Student: What is the target?

Tutor: It is the bacterial ribosomal RNA small subunit methyltransferase D.

Student: The target's sequence is MKTSQVRIIGGDWRGRKLEFPSTVQQLRPTPARIRETLFNWLSPVIDGARCLDLYAGSGALGVEALSRGAADVTFVESDIVSARLLRQNLAHLGSNSKVYTMDARRFVRQVGGKWDIVFLDPPYRHGMLQQILRFLHDKDSLAKEALVYIEAERELGEVNLPAGWQYIKTRQAGQIGYFLAVYNQEEN

The starting design, a 68-residue minibinder, is EEEEEENLSEEEKELLEKGREYLREKLPNKISVGRKFRYNSLARSGKIKEFFEALEKAVEEVEEAEEQ

Here is the predicted structure of the unmutated complex.
Amino acid sequence: MKTSQVRIIGGDWRGRKLEFPSTVQQLRPTPARIRETLFNWLSPVIDGARCLDLYAGSGALGVEALSRGAADVTFVESDIVSARLLRQNLAHLGSNSKVYTMDARRFVRQVGGKWDIVFLDPPYRHGMLQQILRFLHDKDSLAKEALVYIEAERELGEVNLPAGWQYIKTRQAGQIGYFLAVYNQEEN
Amino acid sequence: EEEEEENLSEEEKELLEKGREYLREKLPNKISVGRKFRYNSLARSGKIKEFFEALEKAVEEVEEAEEQ
């Protein structure tokens, strides 16, 4: 099986590498520059957070969160080969975080949970982002004022958020738009 | 995120860091990640007054909740 690698940027596992299947999909893990920016944003809040990596792929986002002190990360990845490699990567790192080999929408509907931070990097396909945002909202999967990271095609721009959500960061890098949103943000 | 917007005195930088330590150490599971994010954004932007007003309010809310 052909694999590629992505490097953990910071935290306790800085420099360690994750293997992921290069032949299963042509999508690359979130670029290092974007992951660096994201985790700079999250640095004040990542320690102790309960995180969900809902379209995990290589696990680059969720594993980075663990490396930087997240209390737990739940990984969801529908591709059997990718999920198996992710479990192996986690085992090599000494993590007992759970990996669910299932569709993200089914996970939210049938397994569920309540999360402080959610990473959304769905395949760039018709309406998937809008649909999963609605499921997270409707299934009450988000803690009060949870943060949601959204990655999408640049030309898609800011998708419509469910009621009570607000964009707080919007950036572009190459062909990628990436965003941070908050659920039910309160005034101080 | 460059720190170019932090044209603060050494005293102001020290004060903000102490406030951020308090937020991190004394309130870590008492307020939401979204509020922590917002308060830290105020500190990173050098908005000292707004940051400490928010922190003070959070402390009051936590103390009131713990009295129940």

Where does it sit?

Tutor: The site spans target helix residues N40, W41 and S43, strand residues E145, A146, L147, I168, K169 and L180, and nearby loops including P44, V45, D47, G48, D116 and K144. All structures and outcomes here are computed, not measured. Each candidate is compared with the incumbent, the best design so far.

Student: Take K36I/Y39I, in the binder's second helix. K36 rests against target V45, while Y39 has no lasting contact. Is the pair predicted to harm or help the complex?

Tutor: To help, so this becomes the incumbent. I36 lies against both target P44 and V45, and I39 stays clear, though binder R44 stops packing against target P44. Isoleucine plausibly suits that nonpolar patch, but neither replacement can take sole credit.

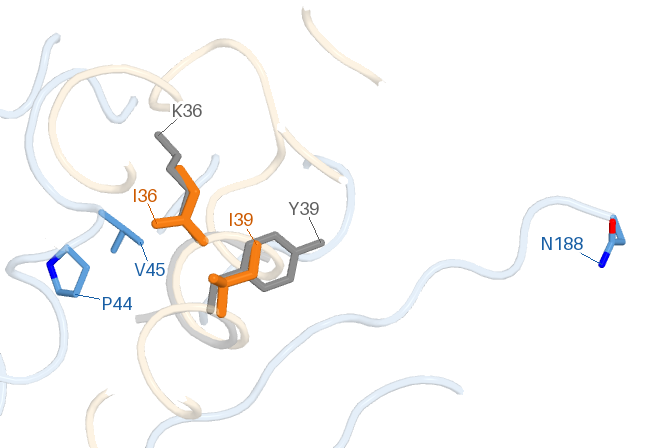
K36I/Y39I near target P44 and V45, with old side chains gray, new ones orange and target residues blue. Only one of the repeated predictions is pictured each time, with dashes for its possible hydrogen bonds; some don't hold up in repeat predictions, and the text doesn't count them.

Student: Binder R38, in the same helix, forms a salt bridge with target E145. Is predicted binding preserved in the R38F variant?

Tutor: No, it's greatly reduced. F38 finds no stable partner, and binder R44 loses its hydrogen bond to the backbone of target N40. Losing the charge pair may contribute.

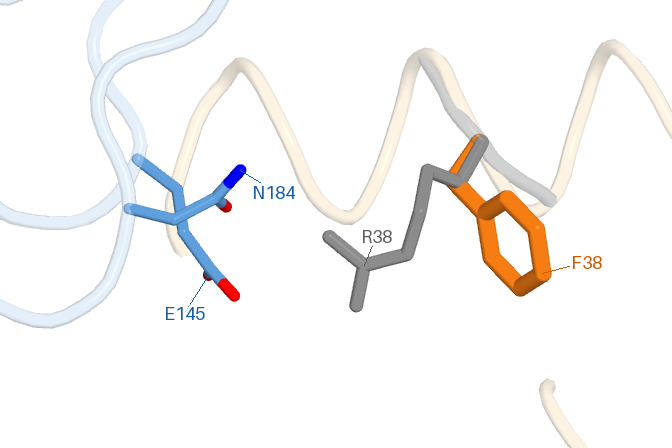
R38F with target E145 and N184.

Student: Binder loop residue S32 hydrogen-bonds to target E145. Does S32H improve predicted binding, or is it a liability?

Tutor: It's a major liability, and the binder can no longer be placed reliably. A histidine ring may be too bulky to stand in for that small hydroxyl.

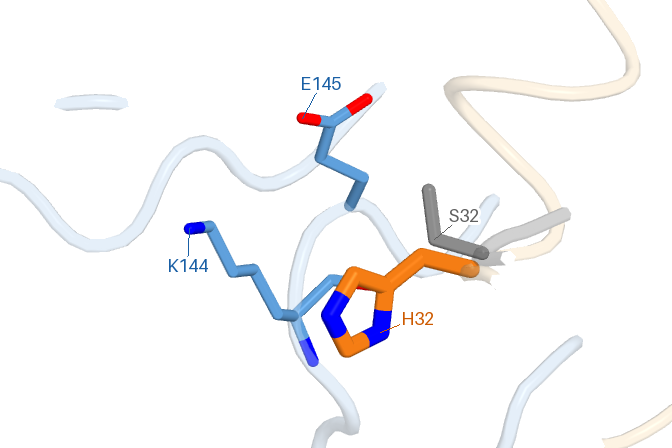
S32H beside target K144 and E145.

Student: R35, on the binder's second helix, only grazes target E145 in the incumbent. So if I introduce R35I, does predicted binding go down?

Tutor: Yes, it drops sharply, leaving the binding mode uncertain. So light a contact doesn't explain that. Perhaps the positive charge matters near E145, or the branched isoleucine disturbs the helix.

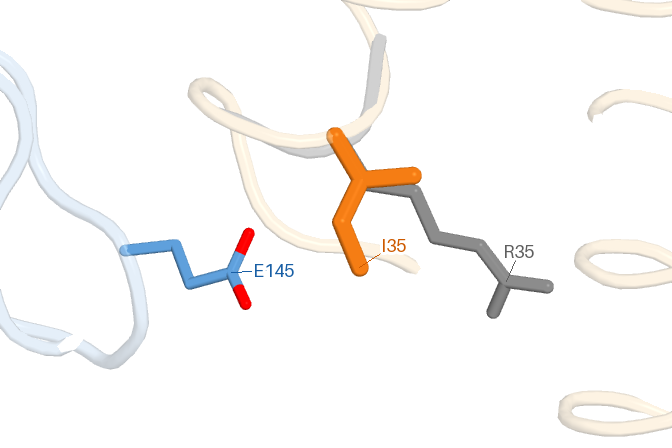
R35I near target E145.

Student: Binder V33 nestles among target V45, D116, A146 and L147, and R38 pairs with target E145. What happens to predicted affinity with V33I/R38H?

Tutor: It falls steeply, with no dependable arrangement of the complex. Isoleucine might overfill the valine's niche, and histidine is shorter than arginine and mostly uncharged. Either could be responsible.

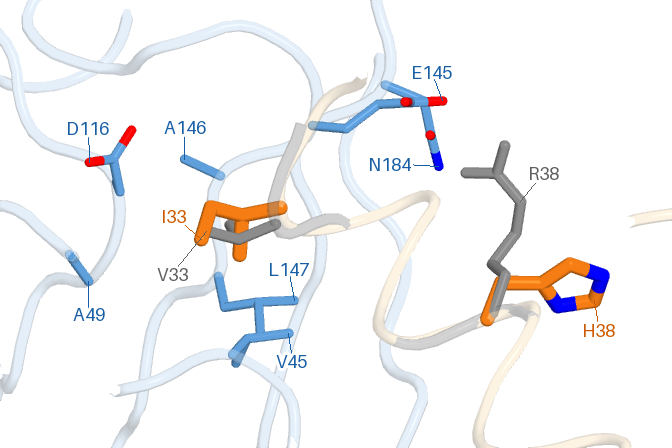
V33I/R38H with target V45, D116, E145, A146 and L147.

Student: Binder I36 covers target P44 and V45, and R38 has its bridge to target E145. Is I36K/R38L expected to be harmful or helpful?

Tutor: Neither; it's roughly neutral, and the incumbent stays. K36 just brushes V45, and L38 holds on to nothing. Evidently the salt bridge can be spared in some settings, so its loss alone may not explain R38F. The contacts don't reveal why this pair is tolerated.

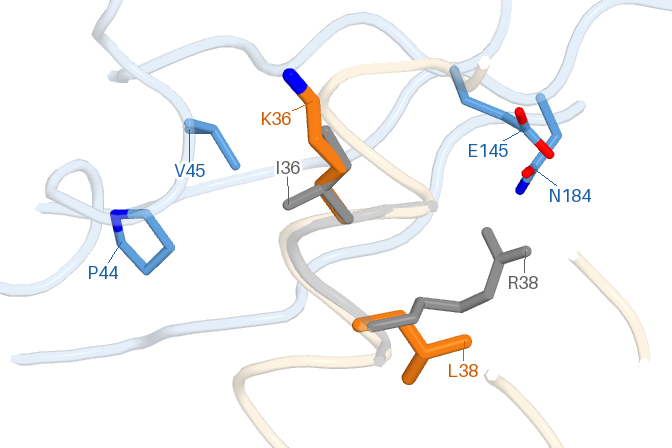
I36K/R38L with target P44, V45 and E145.

Student: Binder V33 sits in its niche by target V45 and L147, with R35 at the edge of target E145. Is predicted binding preserved in V33N/R35N?

Tutor: No, it's much reduced, and no clear placement emerges. A polar amide probably suits the largely nonpolar niche poorly, but removing R35 could hurt too, as it did in R35I.

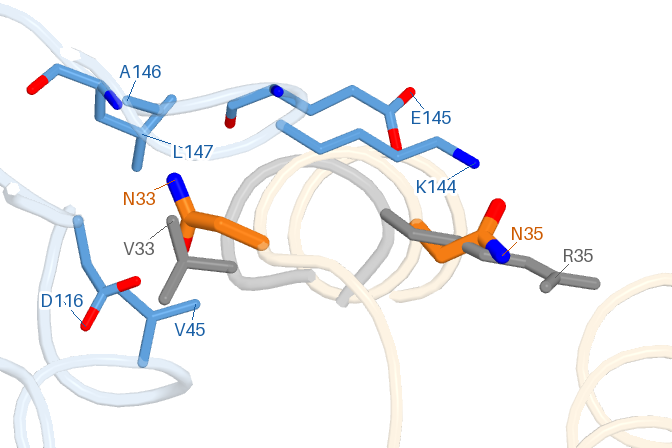
V33N/R35N overlaid on the incumbent's pose, with target V45, D116, E145, A146 and L147.

Student: Binder S32 hydrogen-bonds to target E145, and binder R44 to the backbone of target N40. Is S32D/R44K a predicted improvement or a liability?

Tutor: A liability. D32 touches target K144 but puts a negative charge near E145, and K44 keeps no regular contact. Binder R35 gains a hydrogen bond to E145 involving backbone, apparently too little to compensate. Repulsion and the lost arginine contact are both plausible causes.

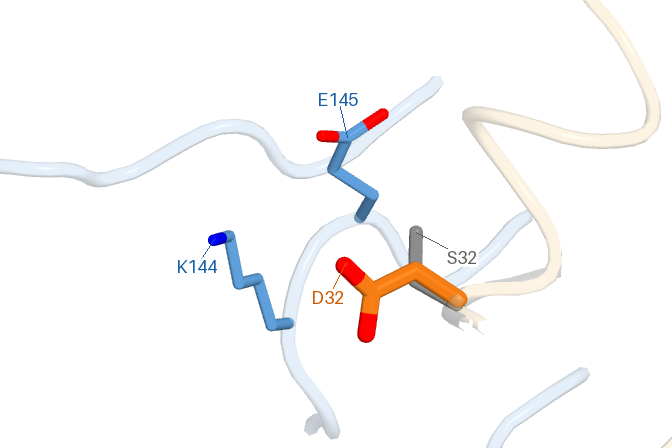
S32D beside target K144 and E145.

Student: Binder loop residue N29 skims target G48, and I36 lies on target P44 and V45. If I introduce N29L/I36Y, does predicted binding go down?

Tutor: Yes, by a lot, and the binder's position becomes doubtful. Tyrosine may be too broad for a spot that accepts isoleucine or lysine, or the loop may need its polar asparagine.

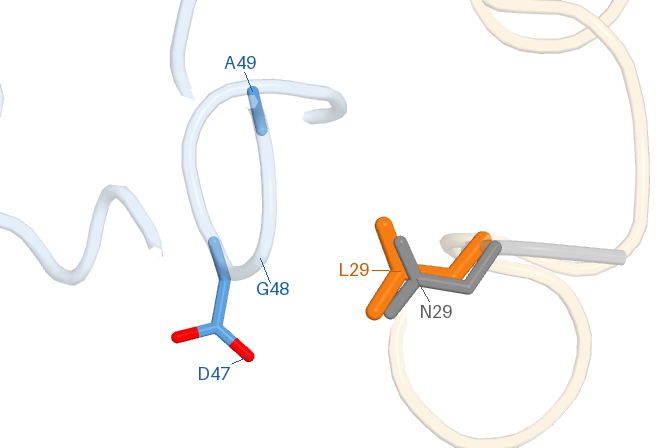
N29L superimposed on the incumbent's pose, near target D47, G48 and A49.

Student: What happens to predicted affinity with V33A/I36Y? Both original binder residues touch target V45, with V33 also reaching L147 and I36 reaching P44.

Tutor: It falls heavily, without a trustworthy pose. Alanine would probably leave a gap in the valine's niche. Both candidates containing Y36 fare badly, though neither tests it alone.

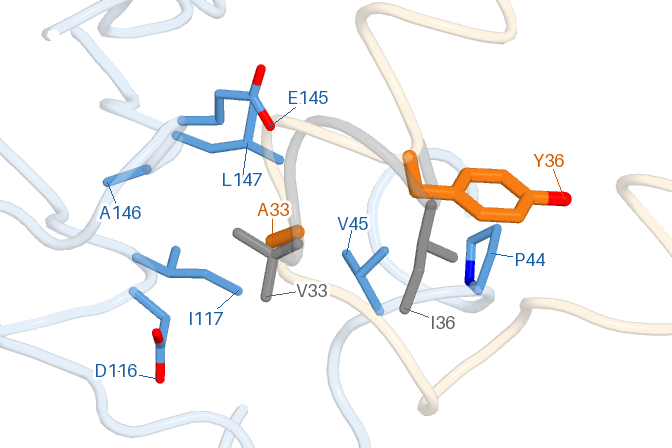
V33A/I36Y with target P44, V45, D116, A146 and L147.

Student: Back at binder N29, with its faint touch on target G48, is N29F predicted to harm or help?

Tutor: To harm. F29 does settle against G48, and binder S32 gains contact with target K144, so the contacts don't account for the decline. Asparagine may support the loop's shape better than a hydrophobic residue does.

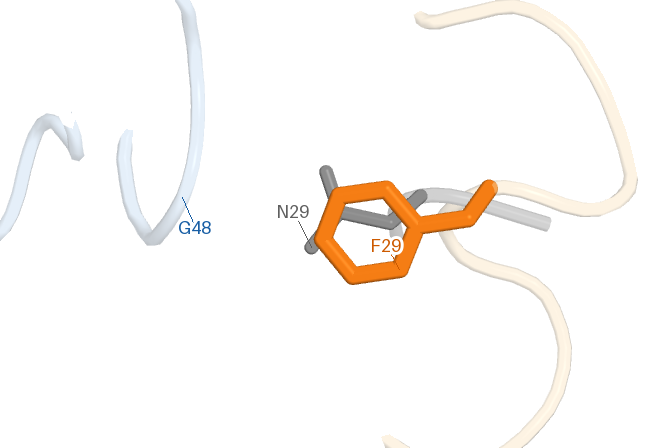
N29F beside target G48.

Student: F37, on the binder's second helix, presses into target W41, L147, I168, K169 and L180. Is predicted binding preserved with F37I?

Tutor: No, it's severely reduced, and the complex has no convincing geometry. Isoleucine is hydrophobic too, but probably lacks the reach and flat face needed to fill this pocket.

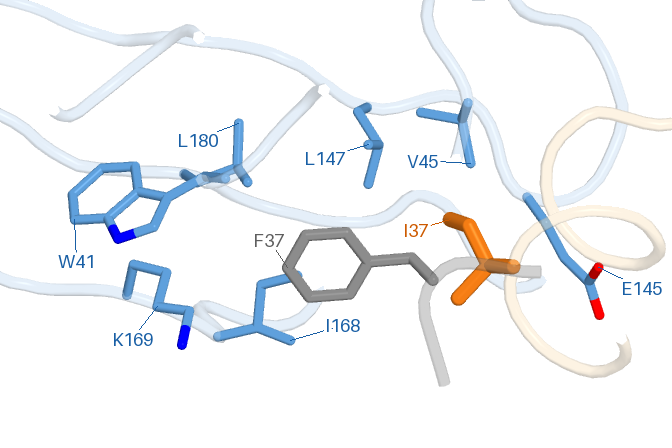
F37I among target W41, L147, I168, K169 and L180.

Student: Binder G34 makes a backbone-to-backbone hydrogen bond with target E145, whose side chain pairs with binder R38. Does G34P/R38H improve predicted binding, or is it a liability?

Tutor: It's a serious liability, with the docking left unresolved. Proline has no amide hydrogen to donate, and its ring could crowd this close approach. With R38H also present, we can't assign the blame.

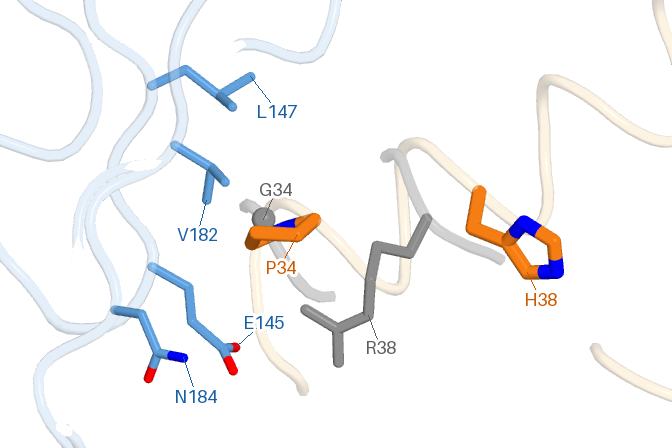
G34P/R38H near target E145, L147 and N184.

Student: E10, in the binder's first helix, has no persistent target contact, while binder N40, in the second, leans on target P44. If I introduce E10P/N40S, does predicted binding go down?

Tutor: No, it goes up, and this is the new incumbent. P10 stays off the target, and S40 still meets P44. Binder R44 regains its packing on P44 and adds a hydrogen bond to the backbone of target W41. The smaller serine may let the helix settle closer, though an indirect effect of proline is also possible.

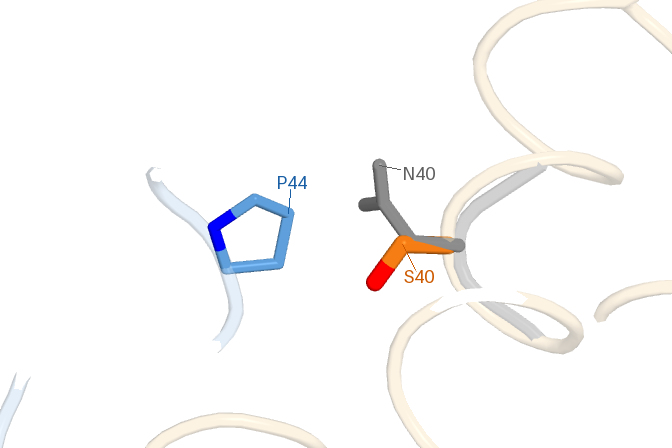
N40S beside target P44.

Student: Binder loop residue P28 doesn't engage the target in any sustained way. What happens to predicted affinity with P28K?

Tutor: It rises, and this candidate takes over as incumbent. K28 lies against target D47 and forms a salt bridge with it. The long, positive side chain seems to recruit an acidic residue that proline left unused.

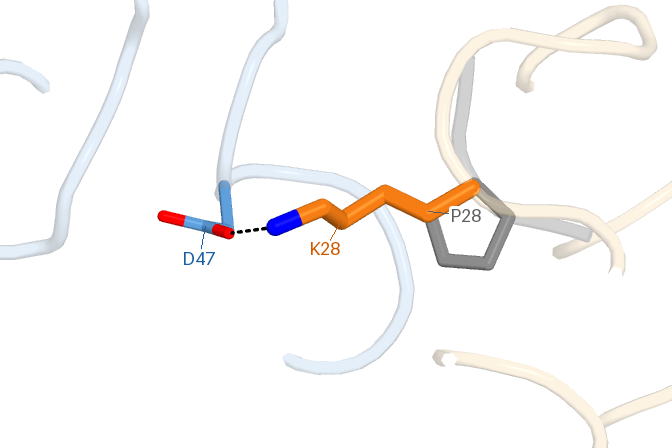
P28K beside target D47.

Student: Binder R38 still pairs with target E145, and binder S41, a helical turn along, has no regular partner. Is R38F/S41E expected to harm or help?

Tutor: Neither; it's about level, so we keep the incumbent. F38 loses the bridge, E41 forms one with target K169, and binder R44 now packs against target W41. One bridge may offset the other, but the incumbent has also changed since R38F was tried alone.

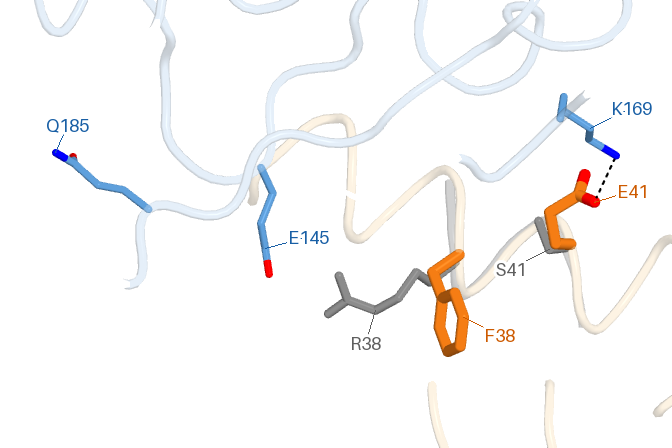
R38F/S41E with target E145 and K169.

Student: Neither binder S41 nor E56, in the binder's third helix, has an enduring target contact. Is predicted binding preserved in S41E/E56K?

Tutor: Yes, essentially preserved, and the incumbent stands. E41 again bridges to target K169, while K56 remains out of contact. An exposed salt bridge may barely repay the cost of shedding water, or E56K may mask a benefit.

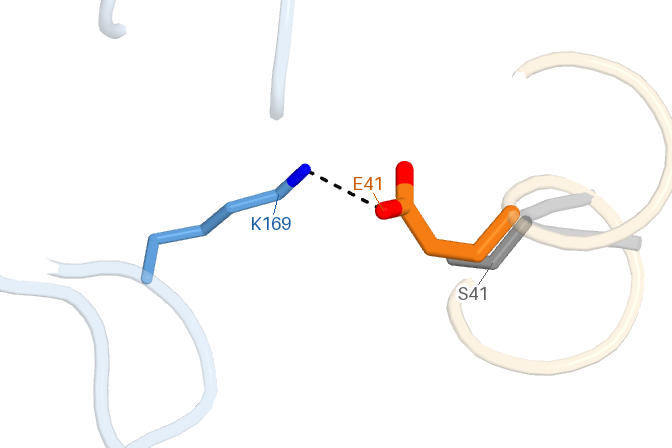
S41E beside target K169.

Student: Which design is best overall?

Tutor: The one carrying E10P/P28K/K36I/Y39I/N40S. Its predicted binding is far better than the starting design's, and its interface is modelled with confidence.

Its sequence is EEEEEENLSPEEKELLEKGREYLREKLKNKISVGRIFRISSLARSGKIKEFFEALEKAVEEVEEAEEQ

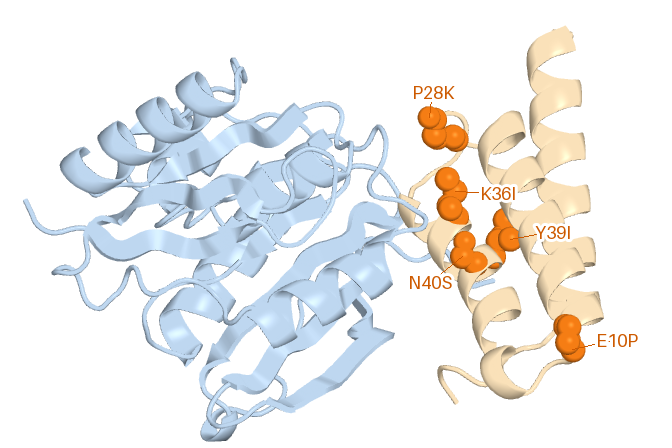
The whole final complex, with the target pale blue, the binder pale orange and side chains that differ from the start as orange spheres.

Student: So what does this target want from a binder?

Tutor: The predictions favor a snug hydrophobic center, with aromatic binder F37 in the pocket around target W41, L147, I168 and L180. They also favor keeping binder V33 by target V45 and A146, and I36 over target P44 and V45, though those positions were only changed in pairs.

Around target E145, they favor the binder's small hydroxyl at S32, the backbone bond from G34, and arginine at 35. Binder R38 supplies a salt bridge there, which some combinations can do without. At the edges, the best design has K28 paired with target D47, and a small S40 by target P44, with binder R44 hydrogen-bonding to target N40, W41 and S43.

On the binder, the predictions argue against histidine at 32, isoleucine at 35 or 37 and phenylalanine at 29. Less certainly, they discourage an acid at 32, resizing V33, proline at 34, tyrosine at 36 and histidine or phenylalanine at 38. They also show that an added contact need not improve a design, so each has to be weighed against what the old residue supplied.